Mutating a nanobody against an acylphosphatase

Target, Anaerotruncus acylphosphatase: MQKIRWYVLVSGRVQDVGFRFFSRCLALLGGLTGWVRNRPDGRVELEIQGPQDRVNTFLRRMKKGTRRVQVETVETEPRETLPNEKHFIVRYDDI

Starting nanobody, numbered sequentially: QVQLQESGGGLVQAGGSLRLSCAASGNIIAGHDMGWYRQAPGKEREFVAAISSSGFTDYADSVKGRFTISRDNAKNTVYLQMNSLKPEDTAVYYCASDSKRYWGQGTQVTVSS

The two are predicted to dock like this:
């Protein structure tokens, strides 16, 4: 199945409120790979890879948020896929 | 104004256990993702463990299976249970919010061989 990859930059109420763990749960449900981390400016960045329909479902669910997570803006940029990427990980190496 | 305060550090022999606590002066912990970080002399601060506001957890590979993060939202407290301690775990341990806007002062953990 042909895979796609997006870089995604998210603003809103998205730090400290479980967004990165919410994203990992969504990625697991979709069988998707990539990573997510906080930015120092209060935004969250991520890369997400997998089949296009699964990635689109991820983005749609991510934008809906949760009771605590409120997504305001989403910017996307295409990336080259990575072979052999097996997991979606939360990163704690904020710059 | 919110302050985080760690406690429970000390000197322990290798193979031993310690339980760290992180208490907040405000009701910050109940609504926030929280984590533990550590810094050994001459090294950069590194991630140890995280817990989401809903209870999901994550760990550095070096501590998986030995350390357990937990929270008690009613007590506004996060814990780090550290078992099977090794000399390599010697560091100052810090509690922090996930955004790293709030940090504790740190508590020293020293593991002797």
């Amino acid at each position: 199945m042909q895979k796609i990859r997006w870089y995604v930059l998210v603003s809103g109420r998205v730090q400290d409120v479980g967004f990165r763990f919410f994203s990992r749960c969504l990625a697991l449900l979709g069988g998707l790979t990539g990573w997510v981390r906080n930015r120092p400016d209060g935004r969250v960045e991520l890369e997400i890879q997998g089949p296009q329909d699964r990635v689109n479902t991820f983005l749609r669910r991510m934008k809906k948020g949760t009771r605590r997570v409120q997504v305001e803006t989403v910017e996307t940029e295409p990336r080259e896929t990575l072979p052999n990427e097996k997991h979606f990980i939360v990163r704690y190496d904020d710059i | 104004q919110v302050q985080l305060q760690e406690s429970g550090g000390g000197l322990v022999q290798a193979g031993g256990s310690l339980r760290l606590s992180c208490a907040a002066s405000g009701n910050i912990i109940a609504g926030h993702d929280m984590g533990w970080y550590r810094q050994a002399p001459g090294k950069e601060r590194e991630f140890v463990a995280a817990i989401s506001s809903s209870g999901f957890t994550d760990y550095a590979d070096s501590v998986k299976g030995r350390f357990t993060i937990s929270r008690d939202n009613a007590k506004n407290t996060v814990y780090l249970q550290m078992n099977s301690l090794k000399p390599e775990d010697t560091a100052v341990y810090y509690c922090a919010s996930d955004s790293k806007r709030y940090w504790g002062q740190g508590t020293q953990v020293t593991v002797s061989s």

Every structure and binding effect described here is computed, not measured.

Round 1. Binder S97 in CDR3 grazes target D16, while S99 hydrogen-bonds to it and rests against target Q15. What do S97->G and S99->M do?

Prediction: Computed binding goes down. G97 has no stable contact, and M99 keeps only the Q15 packing. Losing the D16 hydrogen bonds without new packing in return may be the cost.

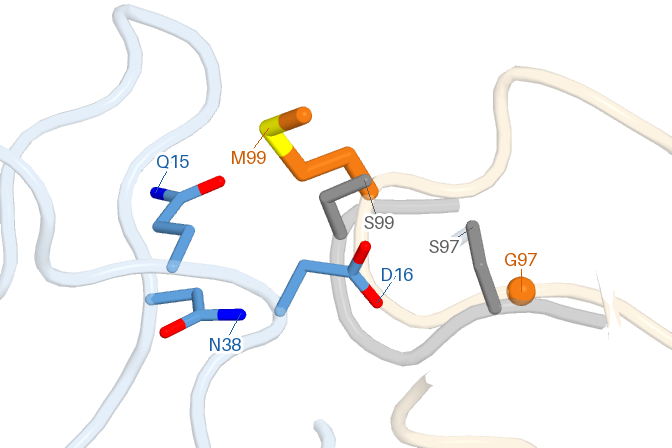
S97->G and S99->M near target Q15, D16 and N38, with old side chains gray, new ones orange and target residues blue. Throughout, dashed lines are the polar contacts of just the one model drawn; the text follows the consensus of the predictions, so the two can differ.

Round 2. Binder D33 in CDR1 touches target D16, G18 and F21. D98 in CDR3 forms a salt bridge with target R20 and hydrogen-bonds to D16 and N38. What follows from D33->K with D98->H?

Prediction: The pair is predicted to be very damaging, and the nanobody cannot be placed reliably. Removing acids near the positive R20 is a plausible cause.

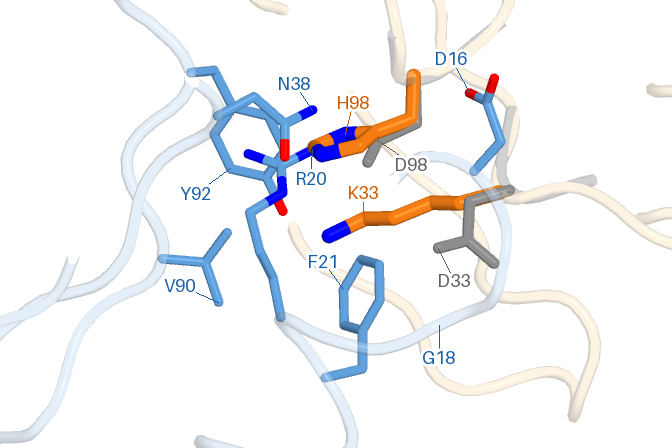
D33->K and D98->H, overlaid on the earlier pose, near target D16, R20 and F21.

Round 3. What if D98->T alone replaces the binder's partner for target R20?

Prediction: Binding is far less likely, by the model, and no dependable arrangement emerges. Threonine can hydrogen-bond, but apparently cannot stand in for the charge.

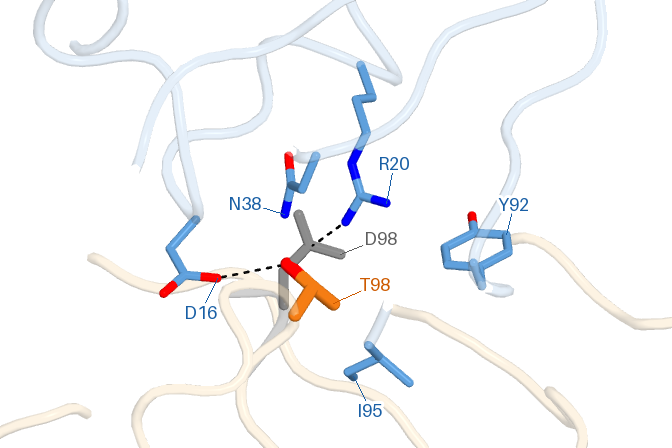
D98->T near target D16, R20 and N38.

Round 4. Binder D98 also lies near the like charge of target D16. How does the hydrophobic D98->L fare?

Prediction: It is inferior by the score. L98 retains the backbone hydrogen bonds to target D16 and N38 and leans on F21, but the lost R20 salt bridge seems to outweigh any relief from repulsion.

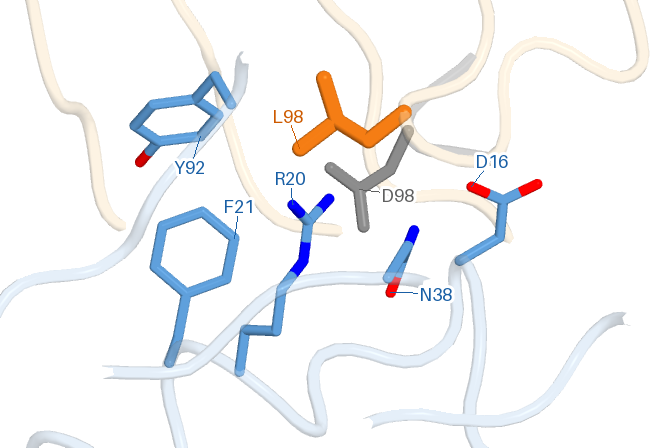
D98->L near target D16, R20, F21 and N38.

Round 5. Binder R101 in CDR3 forms a salt bridge with target D16. What does R101->Q do?

Prediction: Computed binding drops sharply, leaving the placement uncertain. Neutral glutamine probably cannot balance this acidic target loop as arginine does.

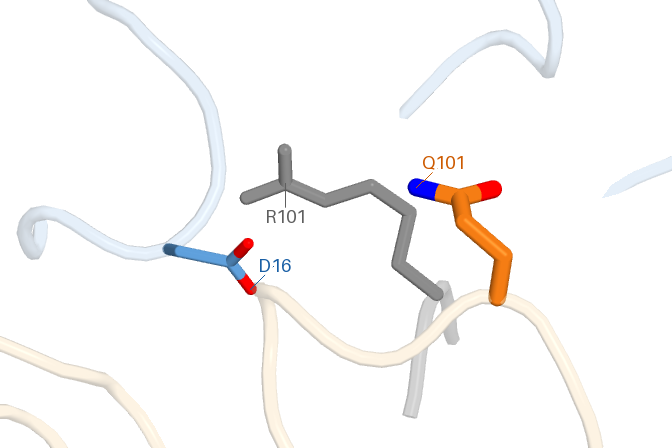
R101->Q, overlaid on the earlier pose, near target D16.

Round 6. In CDR2, binder A50 and D58 lie against target Y92, and D58 also hydrogen-bonds to it and pairs with target R24. What about A50->T with D58->R?

Prediction: The model finds binding much less likely and settles on no clear complex. An arginine facing R24 would be repelled, although T50 may share the blame.

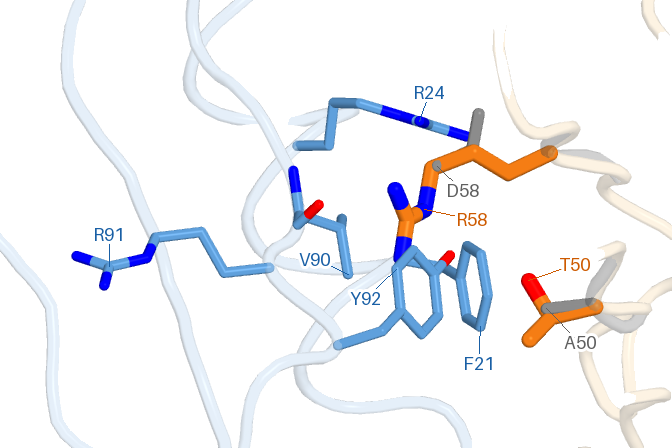
A50->T and D58->R, overlaid on the earlier pose, near target R24 and Y92.

Round 7. What happens when D98->Y puts a ring where the binder's aspartate meets target R20 and N38?

Prediction: Computed binding falls. Y98 lies against target R20 and Y92 but lacks the aspartate's salt bridge and hydrogen bonds. Binder D33 now pairs with R20, apparently without making up the loss.

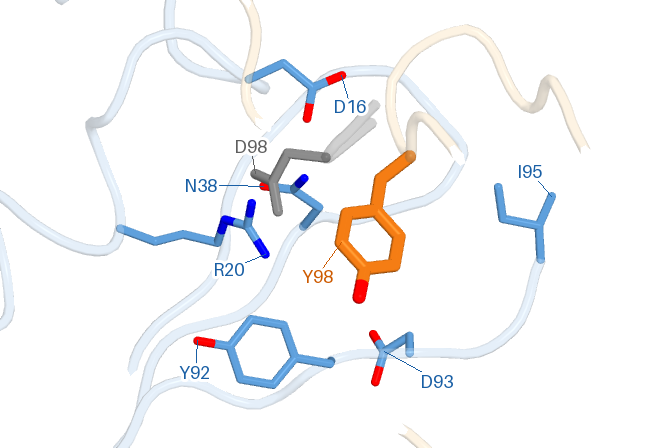
D98->Y near target R20, N38 and Y92.

Round 8. Binder A30 in CDR1 has no lasting contact, while K100 in CDR3 forms a salt bridge with target D94. How do A30->S and K100->G fare?

Prediction: They are predicted to be damaging, so the starting nanobody remains the working design. S30 and G100 only brush target R68 and I95, respectively. The D94 bridge disappears, as does the one from binder R101 to target D16, which likely explains the decline.

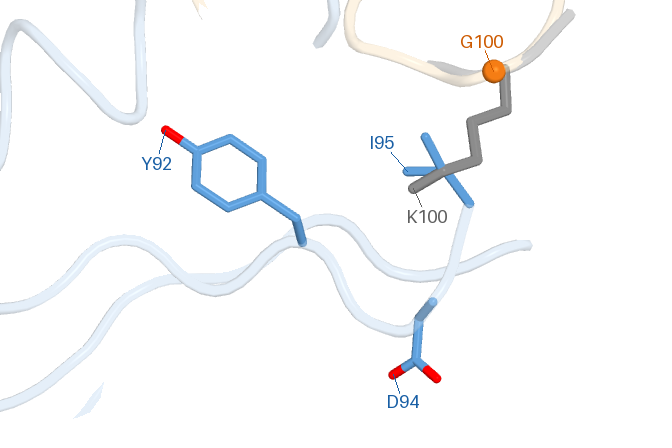
K100->G near target Y92, D94 and I95.

Round 9. Binder F56 in CDR2 sits against target F21 and C25. What does F56->M do?

Prediction: Computed binding goes up, and M56 joins the working design. It touches the same residues, so the contacts do not explain the gain. A flexible side chain may simply fit this hydrophobic patch better.

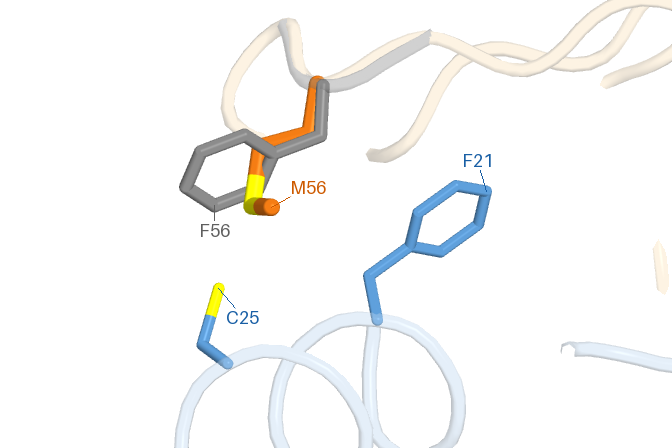
F56->M near target F21 and C25.

Round 10. The backbone of binder G31 in CDR1 hydrogen-bonds to target R68. What comes of G31->S?

Prediction: The mutation is predicted to be advantageous and is kept. S31 loses that bond and only skims target D16 and R68, leaving the improvement unexplained.

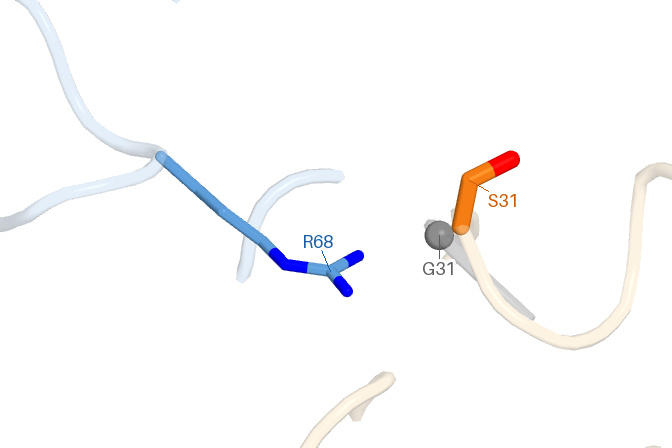
G31->S near target R68.

Round 11. In CDR2, binder I51 grazes target F21, and S53 hydrogen-bonds to target R68. What about I51->L with S53->L?

Prediction: The variant is inferior to the working design by the score. L51 makes no consistent contact, and L53 trades the hydrogen bond for packing against R68. Leucine may fit poorly at either position.

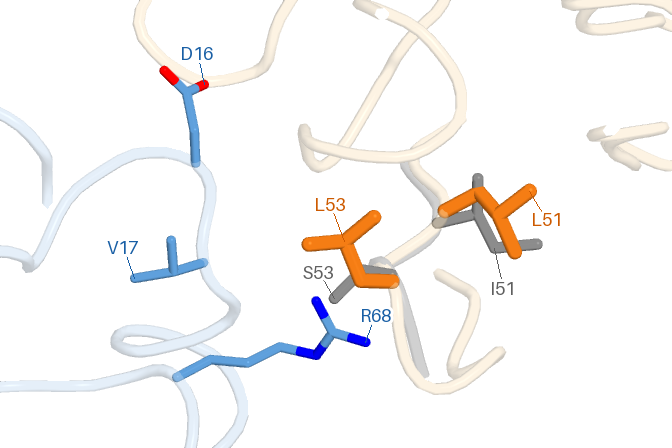
I51->L and S53->L near target D16, V17 and R68.

Round 12. Binder D58 and D98 pair with target R24 and R20, respectively. What do D58->Y and D98->R do together?

Prediction: Computed binding goes down steeply, with no trustworthy bound structure. The probable reason is that both target arginines lose these acidic partners, while a positive charge arrives beside R20.

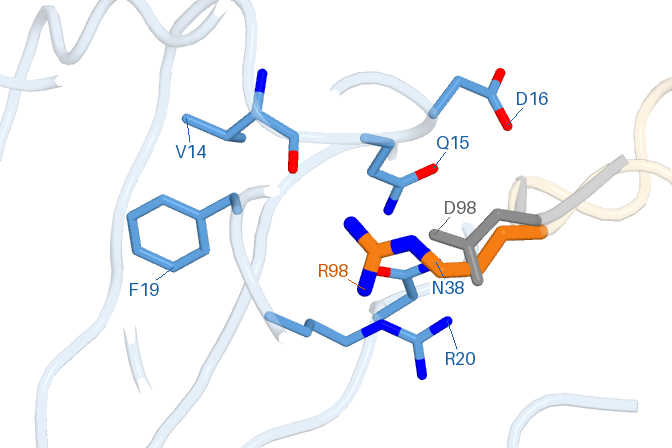
D98->R, overlaid on the earlier pose, near target D16, R20 and N38.

Round 13. The backbone of binder T57 in CDR2 hydrogen-bonds to target R24, and D98 pairs with target R20. How does T57->K with D98->A fare?

Prediction: This variant is less likely to bind, by the model. K57 hardly reaches R24, and A98 keeps only its backbone bonds to target D16 and N38. The missing acid is again a suspect, though lysine near R24 may also hurt.

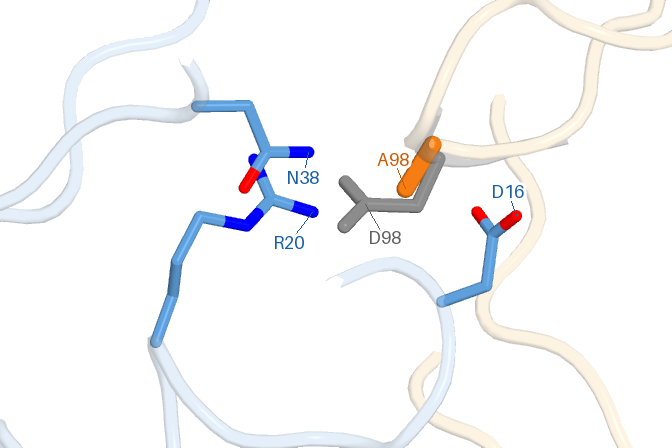
D98->A near target D16, R20 and N38.

Round 14. Binder S53 hydrogen-bonds to target R68, while D58 engages target R24 and Y92. What follows from S53->R with D58->M?

Prediction: The result is far inferior by the score. The nanobody docks differently, with M58 against target F22 and C25 and R53 lacking a regular partner. This suggests that D58 helps set the orientation, although R53 could also be repelled by R68.

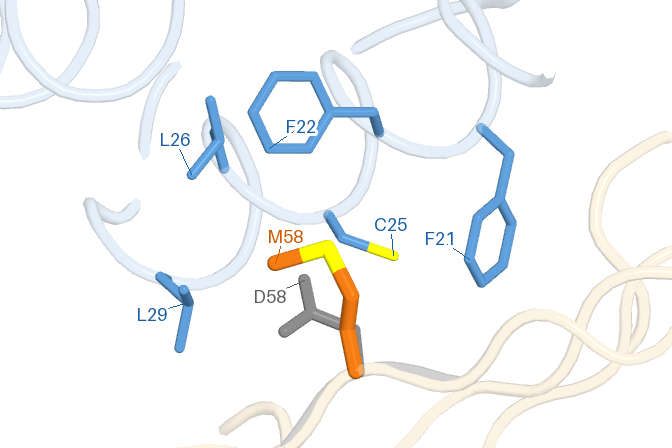
D58->M, with the old binder overlaid on the new pose, near target F21, F22 and C25.

Round 15. In CDR2, binder S52 rests on target F21, and S53 bonds to target R68. What do S52->D and S53->V do?

Prediction: Computed binding rises, and both enter the working design. D52 contacts target G18 and F21, while V53 nestles against target V17 and R68. Binder D33 gains a hydrogen bond to the V17 backbone, and binder D58 reaches F21. Closer packing probably helps, but neither mutation can be credited alone.

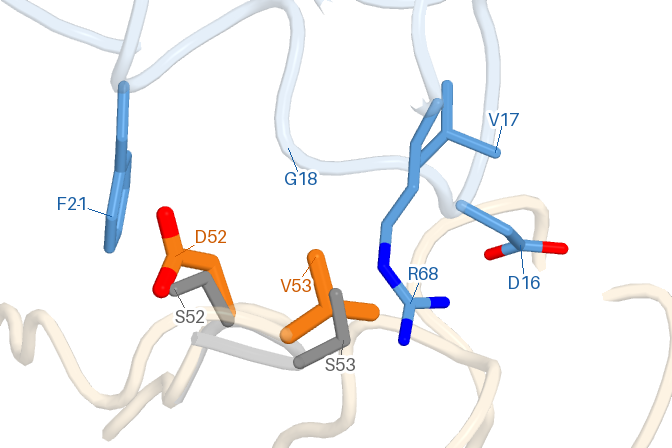
S52->D and S53->V near target V17, G18, F21 and R68.

Round 16. Binder V53 now lies against target V17 and R68. What does V53->W do?

Prediction: It is predicted to be damaging, so valine stays. W53 keeps both contacts and adds a hydrogen bond to the V17 backbone, so the contacts do not account for the loss. The ring may be too bulky here.

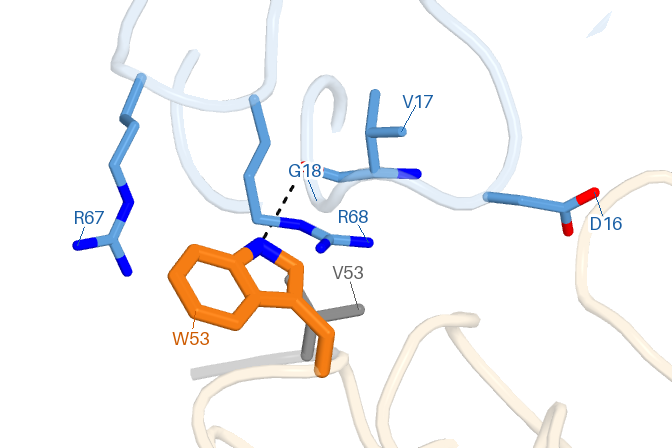
V53->W near target V17, R67 and R68.

Round 17. Binder T57 now only brushes target F21 and R24, while S99 touches target Q15 and hydrogen-bonds to D16. What about T57->S with S99->P?

Prediction: The pair is superior by the score and is kept. S57 remains peripheral, whereas P99 gives up the D16 bonds and fits against target Q15, N38, R39 and P40. Binder D33 loses some contact with target D16 and V17 but gains a salt bridge to R20. Broader packing and a stiffer loop may explain the gain, though neither mutation is tested alone.

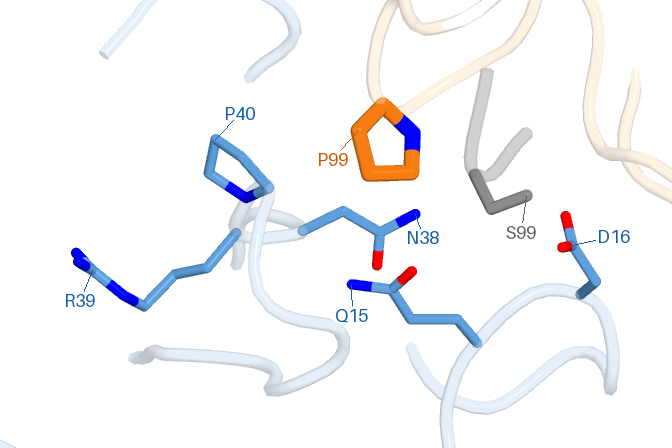
S99->P near target Q15, N38, R39 and P40.

The best design overall carries G31->S, S52->D, S53->V, F56->M, T57->S and S99->P. Its computed binding is far above that of the starting nanobody, and its interface is modelled with confidence.

Final sequence: QVQLQESGGGLVQAGGSLRLSCAASGNIIASHDMGWYRQAPGKEREFVAAIDVSGMSDYADSVKGRFTISRDNAKNTVYLQMNSLKPEDTAVYYCASDPKRYWGQGTQVTVSS

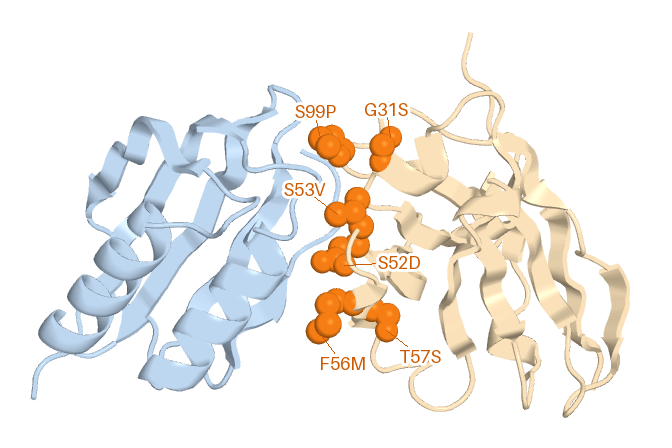
The final complex, with the target pale blue, the binder pale orange and side chains that differ from the start as orange spheres.

What does this target want from a binder? The predictions favor aspartates at binder positions 58 and 98, facing target R24 and R20. The case is firmest at 98, where even lone replacements all lower computed binding. They also favor keeping binder K100 opposite target D94, along with R101, which ends up bonded to the backbone of target P40.

Around these charges, the predictions favor packing by modestly sized side chains: binder D52 and M56 on target F21, V53 on target V17, and P99 against target Q15 and N38 to P40. Binder Y37, F47 and A50 cover target Y92, and serine is preferred to glycine at binder position 31. The models argue against removing the acids at 58 and 98, neutralizing R101, or placing a bulky residue at 53.